# A nanobody against a helix, a loop and a sheet

A valine sat at the end of a helix on our target, a MutT/nudix family protein from Saccharospirillaceae, offering both a greasy side chain and a backbone able to hydrogen-bond. I'll take you through a series of nanobody variants modelled against the patch around it. All structures and effects were computed, and none was measured by experiment.

The target sequence: MIEPSLTAAMRHALVTYQPKKLSLDRPKAAVLVPIHTDPEPSVLLTVRASHLNSHPGQVSFPGGMMEPIDPNLAHTALRETEEEVGLSPSGIDVIGELSTAYSKDGVLVYPFVGIVSDPYQSVASPDEIAEIFHVPWQFFASQAPELQAIDRHGMSFHIPHFHYEGHHIWGMTAMILLELINLIEGTDWPTPDFTLATRPGETP

The starting nanobody: QLQLVESGGGLVQAGGSLRLSCTASGSTGAMGWFRQGPGKEREFVAVINVSLGAKYYVDSVKGRFTISRDNAKNTLYLQMNSLKSEDTAVYYCAAISQGNRGFAYWGKGTRVTVSS

Backbone model:
């Protein structure tokens, strides 16, 4: 008798999921949403080092800019994850892609979901990462997110916020999480659709 | 107007093997196999994500069936090994195209009969 698990549900949902993709001539980055399974399903997140020029102290997924060595954006996500948190690409099973995000800096961000087969064996790169922490999936599944309404480019956005053990998870990181939560938990919390980020009145 | 054409069904003895094929007329985001046994509801068998190659199987076929795809031929395969009488069904190819939330395109099916 095979018992369904949350990670089996994630694999099933993500293998068929068709994310909303952007195709723009802009710099590209990738992030990994690392899912650990033992002792329970959890999401690995990082806190950026406080001395960095951009986004100091912010909670983010591991990731970075695409480089010429990368044959695709999933490779970018895996390479940057190893560099930042020490998780080997060979121990990560990329099971899906989430919708393209568009940063304030004009960077297209491609999120990938990966199941990490090793136990919690991450090592922070101290020049870039102040902390690595894990949030149980149940924390996300058991609560409604705090939603902050904003207007941007004539569209209404809802920016999710999560607070976990003194960590503030918000903005793009929380938007990516909320898309995954909706998919897996069957909820319908508002998430941004950057394919619709055309100003009103400039549509054909 | 994506079209899916299955082939490879037939009669096989229990314990035997069979390979199903499905050719798609256009691009897809995911392709999969479903089956409908006599007097049963159609059930999921296996799926492959086209861009990532990620795969998922119903538990009853894990270790016996292998889904794969030849990108150059736009052709989906299901290798079925160690066949059992309960695998007897009409097998349907199905696809999700970009922008769809579920399997919107279906082939006409190919019959697989497993005899003891």
């Amino acid at each position: 008798m095979i018992e369904p698990s949350l990670t089996a549900a994630m694999r099933h949902a993500l293998v068929t999921y068709q994310p909303k993709k952007l195709s723009l001539d802009r710099p590209k980055a990738a992030v990994l949403v690392p899912i650990h399974t033992d002792p329970e399903p959890s999401v690995l997140l990082t806190v950026r080092a406080s001395h960095l020029n951009s986004h100091p102290g912010q909670v983010s997924f591991p990731g970075g800019m695409m480089e010429p060595i990368d044959p695709n954006l999933a490779h970018t996500a895996l390479r940057e994850t190893e560099e930042e948190v020490g998780l080997s690409p060979s121990g990560i099973d990329v099971i899906g892609e989430l919708s393209t995000a568009y940063s304030k800096d004009g960077v297209l961000v491609y999120p990938f979901v990966g199941i990490v087969s090793d136990p919690y064996q991450s090592v922070a790169s101290p020049d870039e990462i102040a902390e690595i922490f894990h949030v149980p999936w149940q924390f996300f599944a058991s609560q409604a997110p705090e939603l902050q309404a904003i207007d941007r480019h004539g569209m209404s956005f809802h920016i999710p916020h999560f607070h976990y053990e003194g960590h503030h998870i918000w903005g793009m990181t929380a938007m990516i999480l909320l898309e995954l939560i909706n998919l897996i938990e069957g909820t319908d919390w508002p998430t941004p659709d950057f394919t619709l980020a055309t100003r009103p009145g400039e549509t054909p | 107007q994506l079209q899916l054409v299955e082939s490879g069904g037939g009669l096989v003895q229990a314990g035997g093997s069979l390979r199903l094929s499905c050719t798609a007329s256009g691009s897809t985001g995911a392709m999969g196999w479903f089956r409908q046994g006599p007097g049963k509801e159609r059930e999921f068998v296996a799926v492959i994500n086209v861009s990532l190659g990620a795969k998922y199987y119903v538990d009853s076929v894990k270790g016996r069936f292998t889904i794969s795809r030849d990108n150059a031929k736009n052709t989906l395969y299901l290798q079925m090994n160690s066949l059992k009488s309960e695998d007897t069904a009409v097998y349907y190819c199905a696809a999700i195209s970009q922008g769809n939330r579920g399997f919107a395109y279906w082939g006409k099916g190919t019959r697989v009969t497993v005899s003891s």

Numbering is sequential along each chain rather than by an antibody scheme. In the starting model, the nanobody's second binding loop, CDR2, and its flanks covered that valine, Val15, and reached the target's neighbouring strands. From CDR3, Ile96 and Phe103 lay against the target loop beginning at Thr16. Each trial put one mutation into the current lead, the best design up to that point.

## Around the end of the helix

We begin with Val47Asn, at the base of CDR2, where the valine rested against target Val15 and Thr16. The mutation was a predicted loss for binding. The variant could not be placed reliably on the target, so I can only infer that a polar amide was a poor substitute in a hydrophobic contact.

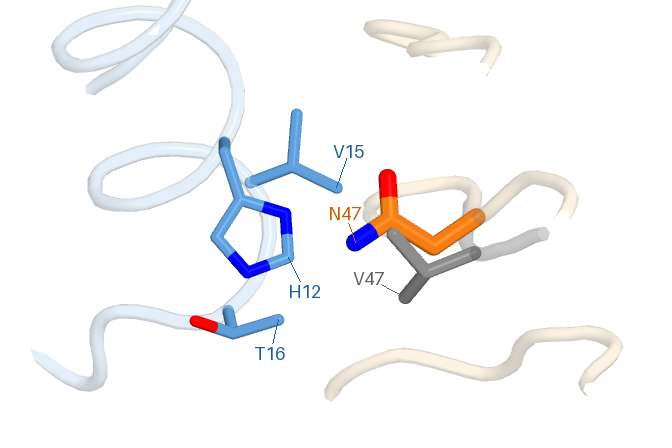
Val47Asn, with the old side chain in gray, the new one in orange, and target His12, Val15 and Thr16 in blue. In every panel, a dashed line is a polar contact in that particular model; some don't hold up in repeat predictions, and the text doesn't count them.

Ala54Arg replaced a CDR2 methyl group that sat against Ile95, on a target strand. With it, the modelled complex seemed more loosely bound. No dependable arrangement emerged; a long, charged side chain was probably hard to fit against that nonpolar residue.

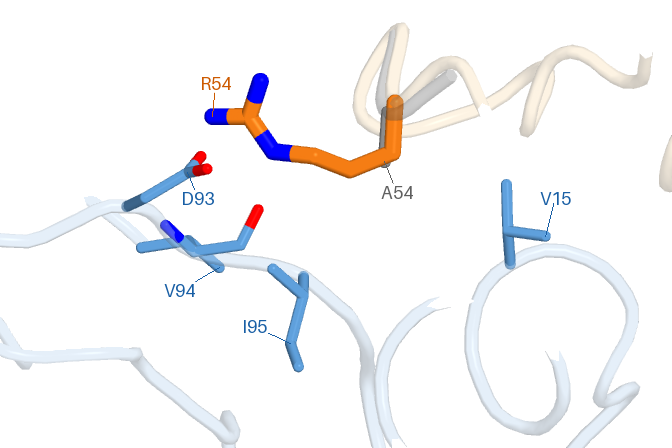
Ala54Arg laid onto the earlier design's pose, with target Val15, Asp93, Val94 and Ile95.

In CDR3, Asn100Tyr changed a residue that only grazed target Gln18. As a variant of the current lead, it was predicted to be a weaker binder. Its position on the target was uncertain, and the asparagine's faint contact did little to explain the loss.

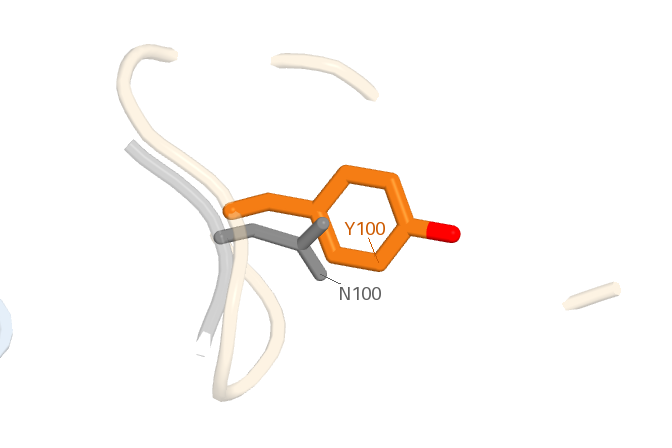
Asn100Tyr, with no target residue close enough to be drawn.

Asn49Leu took us back to CDR2, where the asparagine both leaned on target Val15 and hydrogen-bonded to its backbone. My read of the prediction: probably a loss in affinity. The modelling gave no trustworthy complex. Leucine is similar in size but its side chain cannot hydrogen-bond, which suggested that the amide mattered.

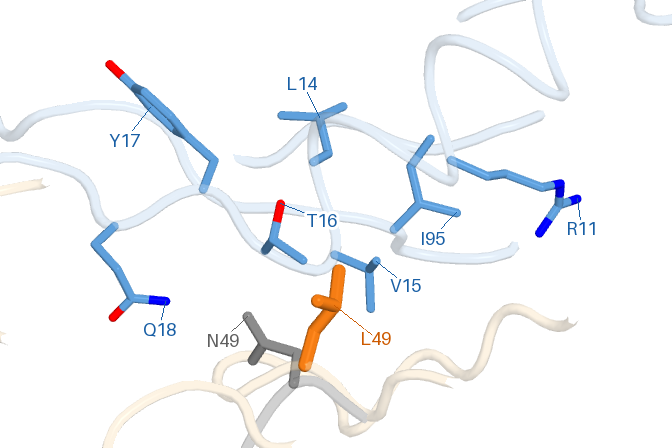
Asn49Leu laid onto the earlier design's pose, with target residues including Leu14, Val15 and Thr16.

Ala54Pro revisited the alanine beside target Ile95. It was a computed loss for binding, and the new contacts could not be assigned. Proline constrains the backbone whereas arginine adds length and charge, so the two results together suggested a preference for something small that left the loop's shape alone.

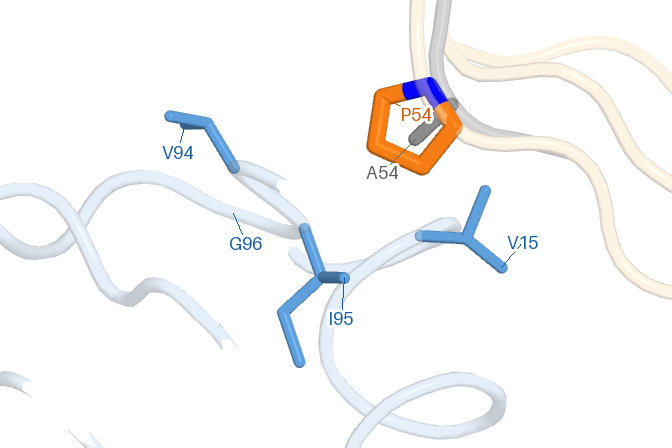
Ala54Pro superimposed on the earlier design's pose, with target Val15, Val94, Ile95 and Gly96.

In CDR1, Ala30Tyr enlarged a residue that brushed target Val15 and Gln18. With the tyrosine, the predicted complex seemed less tightly held. It had no well-defined binding geometry, perhaps because there was too little room for a ring. The starting design remained the current lead.

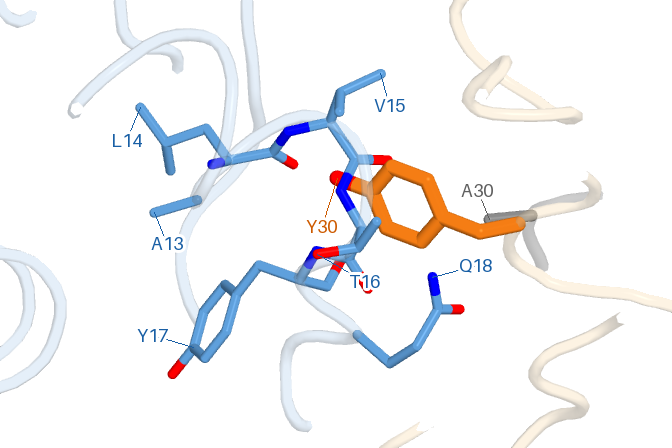
Ala30Tyr laid onto the earlier design's pose, with target residues Ala13 through Gln18.

## Along the polar rim

Ser97Arg changed a CDR3 serine at the fringe of target Gln18. This variant was predicted to be a stronger binder, and it became the current lead. Yet the arginine also only skimmed Gln18, and the nanobody's Ala54 lost its contact with target Ile95. The contacts did not explain the gain.

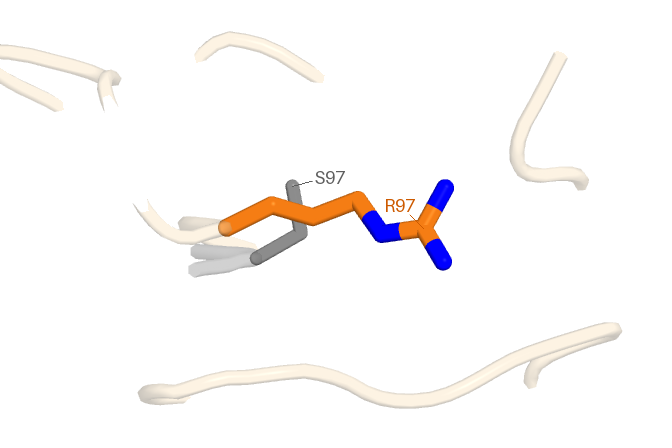
Ser97Arg, with no target residue near enough to appear.

Next door, Gln98Gly removed a side chain that lightly met target Gln18, Pro19 and Lys20. I read this one as a probable loss in predicted affinity. The variant found no convincing placement. Glycine may have made CDR3 more flexible, raising the cost of holding it in a binding shape.

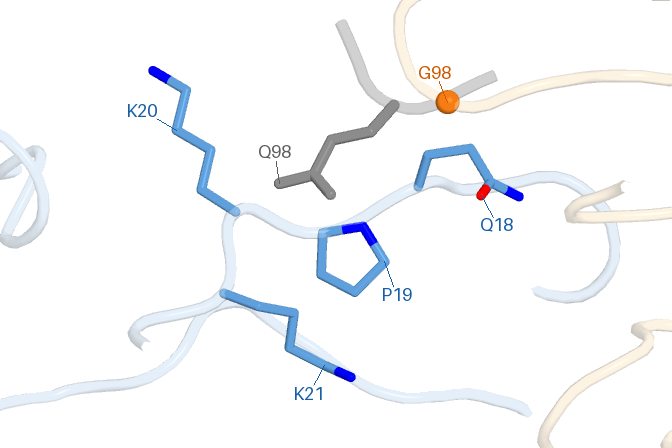
Gln98Gly, with target Gln18, Pro19, Lys20 and Lys21.

Ser51Glu put a negative charge in CDR2, where the serine had made marginal contact with target Glu97. The mutation was computed to be about binding-neutral, and was not kept. The glutamate formed a salt bridge with target Lys21 but also sat near the like charge of Glu97, so attraction and repulsion may have cancelled.

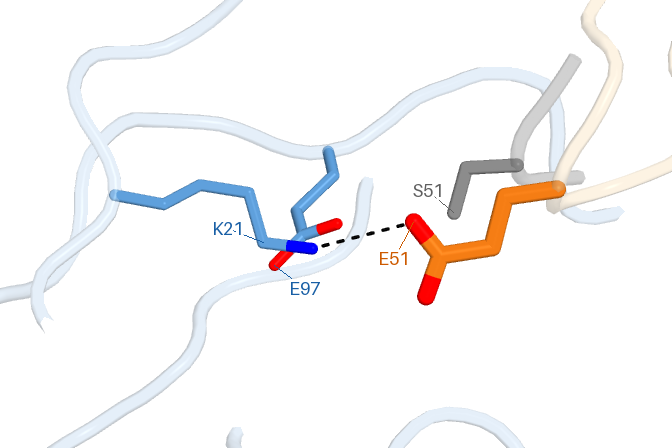
Ser51Glu, with target Lys21 and Glu97.

Ala30Arg returned to the CDR1 alanine, which in the current lead lay just within reach of target Val15, Thr16 and Gln18. With arginine there, the modelled complex seemed far more loosely bound. No reliable structure resulted. Tyrosine and arginine differ chemically but share bulk, so crowding was the simplest explanation for both.

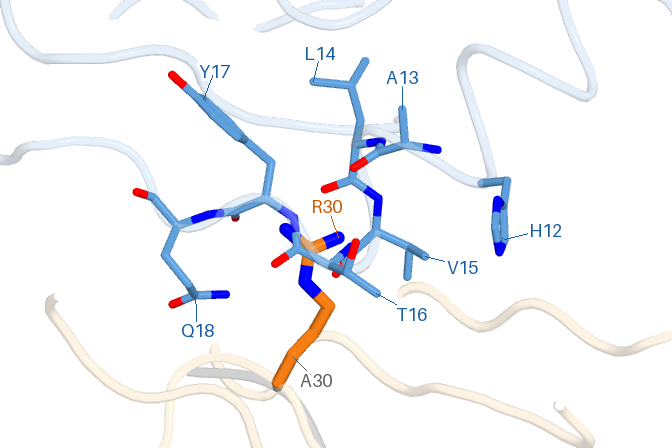
Ala30Arg superimposed on the earlier design's pose, with target residues His12 through Gln18.

Ser51Gly stripped away the serine side chain near target Glu97. The variant was predicted to be about as effective a binder as the current lead, which stayed in place. Glycine made no persistent contact with the target. With both glutamate and glycine tolerated, this position apparently contributed little.

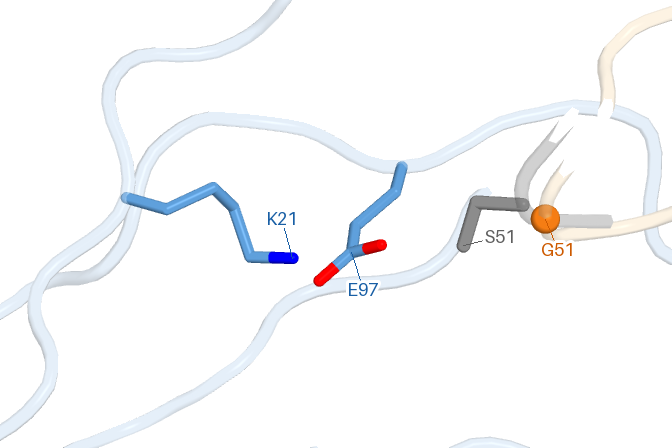
Ser51Gly, with target Lys21 and Glu97.

## Facing the target from Val15 to Gln18

Lys55Thr shortened a residue on the flank of CDR2 that had only glancing contact with target Val15. My read: probably a gain in predicted affinity. It joined Arg97 in the current lead. The threonine made equally little contact, but its neighbour Ala54 settled back against target Ile95. Threonine suits extended backbones, so the benefit may have come indirectly, through local shape.

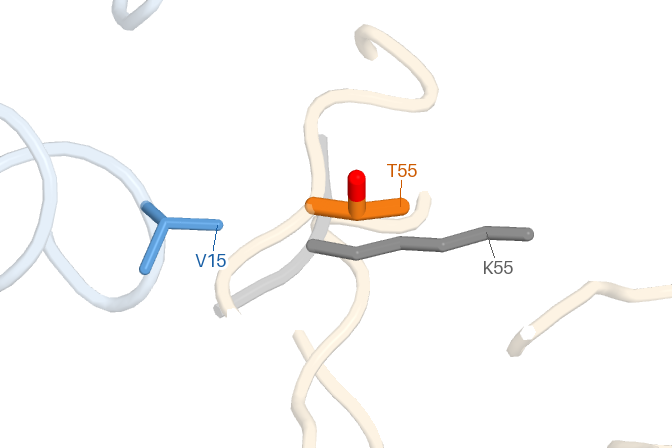
Lys55Thr, with target Val15.

Gly29Phe added an aromatic ring in CDR1, where the glycine had scarcely reached target Gln18. It was a large predicted gain for binding and was carried forward. The phenylalanine lay against target Thr16, Tyr17 and Gln18. In CDR3, Gly99 and Asn100 gained backbone hydrogen bonds to that same Gln18, while Phe103 gave up its contact with target Thr16. The ring probably covered unused surface and helped seat CDR3, though I couldn't separate those effects.

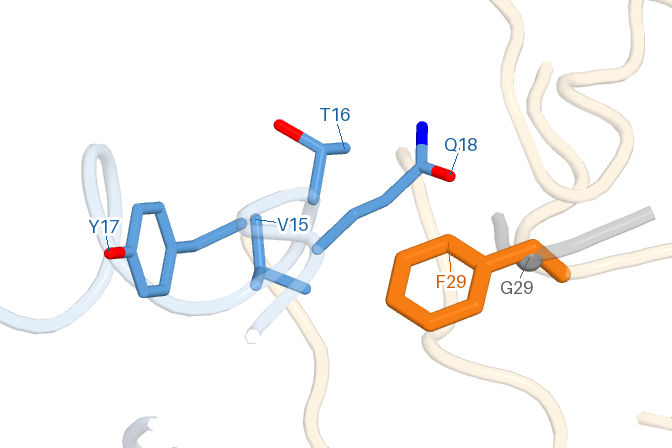
Gly29Phe, with target Val15, Thr16, Tyr17 and Gln18.

Asn49Thr replaced the asparagine that still rested on target Val15 and bonded to its backbone. With threonine, the computed complex seemed much more loosely bound, and its geometry was unresolved. Threonine can hydrogen-bond too, but its shorter, branched side chain probably could not reach the same partner.

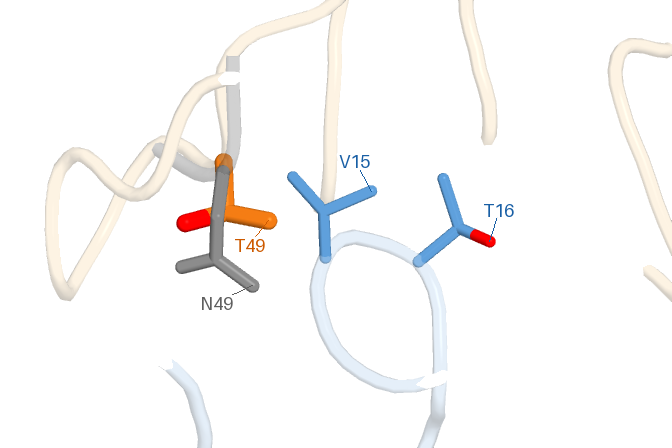
Asn49Thr laid onto the earlier design's pose, with target Val15 and Thr16.

Asn49Trp exchanged that same partner of target Val15 for the largest side chain of all. Against the current lead, it was predicted to be a far weaker binder. No credible placement emerged, and the indole was likely too big. Taken together, leucine, threonine and tryptophan suggested that this spot needed both asparagine's dimensions and its amide.

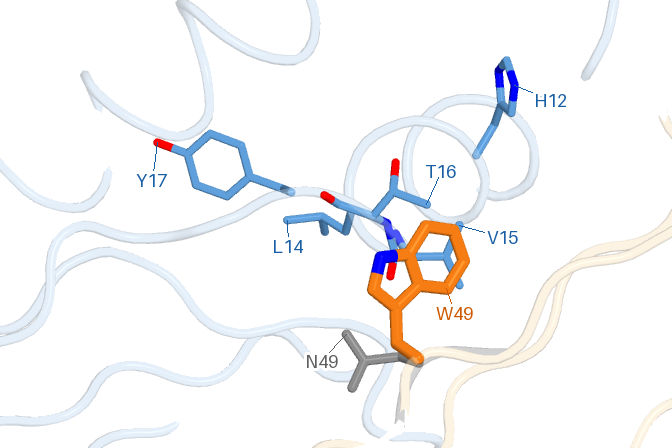
Asn49Trp laid onto the earlier design's pose, with target His12, Leu14, Val15, Thr16 and Tyr17.

Thr55Tyr enlarged the threonine at the edge of target Val15. My read of the modelling: probably no real difference, so threonine stayed. Tyrosine likewise only grazed Val15. Both residues are uncharged and comfortable in strands, and either property might have explained their advantage over lysine.

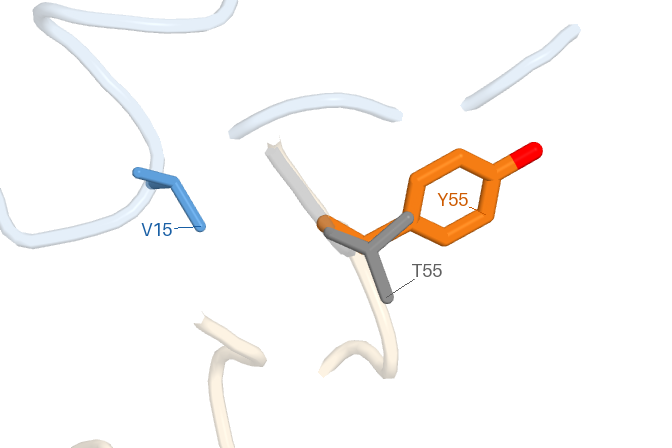
Thr55Tyr, with target Val15.

## The whole interface

The best design overall carried Gly29Phe, Lys55Thr and Ser97Arg. It was predicted to bind far better than the start, and its interface was modelled with confidence.

Its sequence: QLQLVESGGGLVQAGGSLRLSCTASGSTFAMGWFRQGPGKEREFVAVINVSLGATYYVDSVKGRFTISRDNAKNTLYLQMNSLKSEDTAVYYCAAIRQGNRGFAYWGKGTRVTVSS

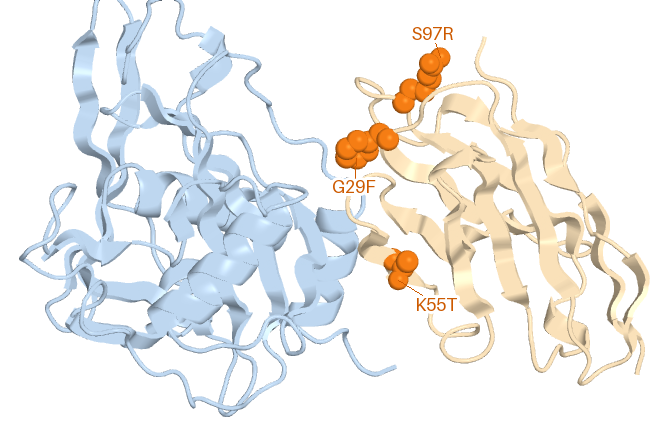
The whole final complex, with the target in pale blue, the nanobody in pale orange and the side chains that differ from the start as orange spheres.

So what did this target want? At the centre, the predictions favored asparagine at binder position 49, hydrogen-bonded to the backbone of target Val15, and a hydrophobic valine at 47 beside it. Along the target loop from Thr16 to Gln18, they favored an aromatic ring at binder position 29, accompanied by Ile96 and by backbone hydrogen bonds from Gly99 and Asn100. The binder's Leu52 covered target Gly96 and Phe112, and its Tyr56 lay along the helix, though neither of these nor Ile96 was varied.

At the binder's edges, the predictions preferred threonine or tyrosine to lysine at 55 and arginine to serine at 97, with little direct contact to say why, and they were indifferent to the changes tried at 51. They argued against bulk at 30, arginine or proline at 54, glycine at 98, tyrosine at 100, a polar amide at 47, and every replacement tried for Asn49.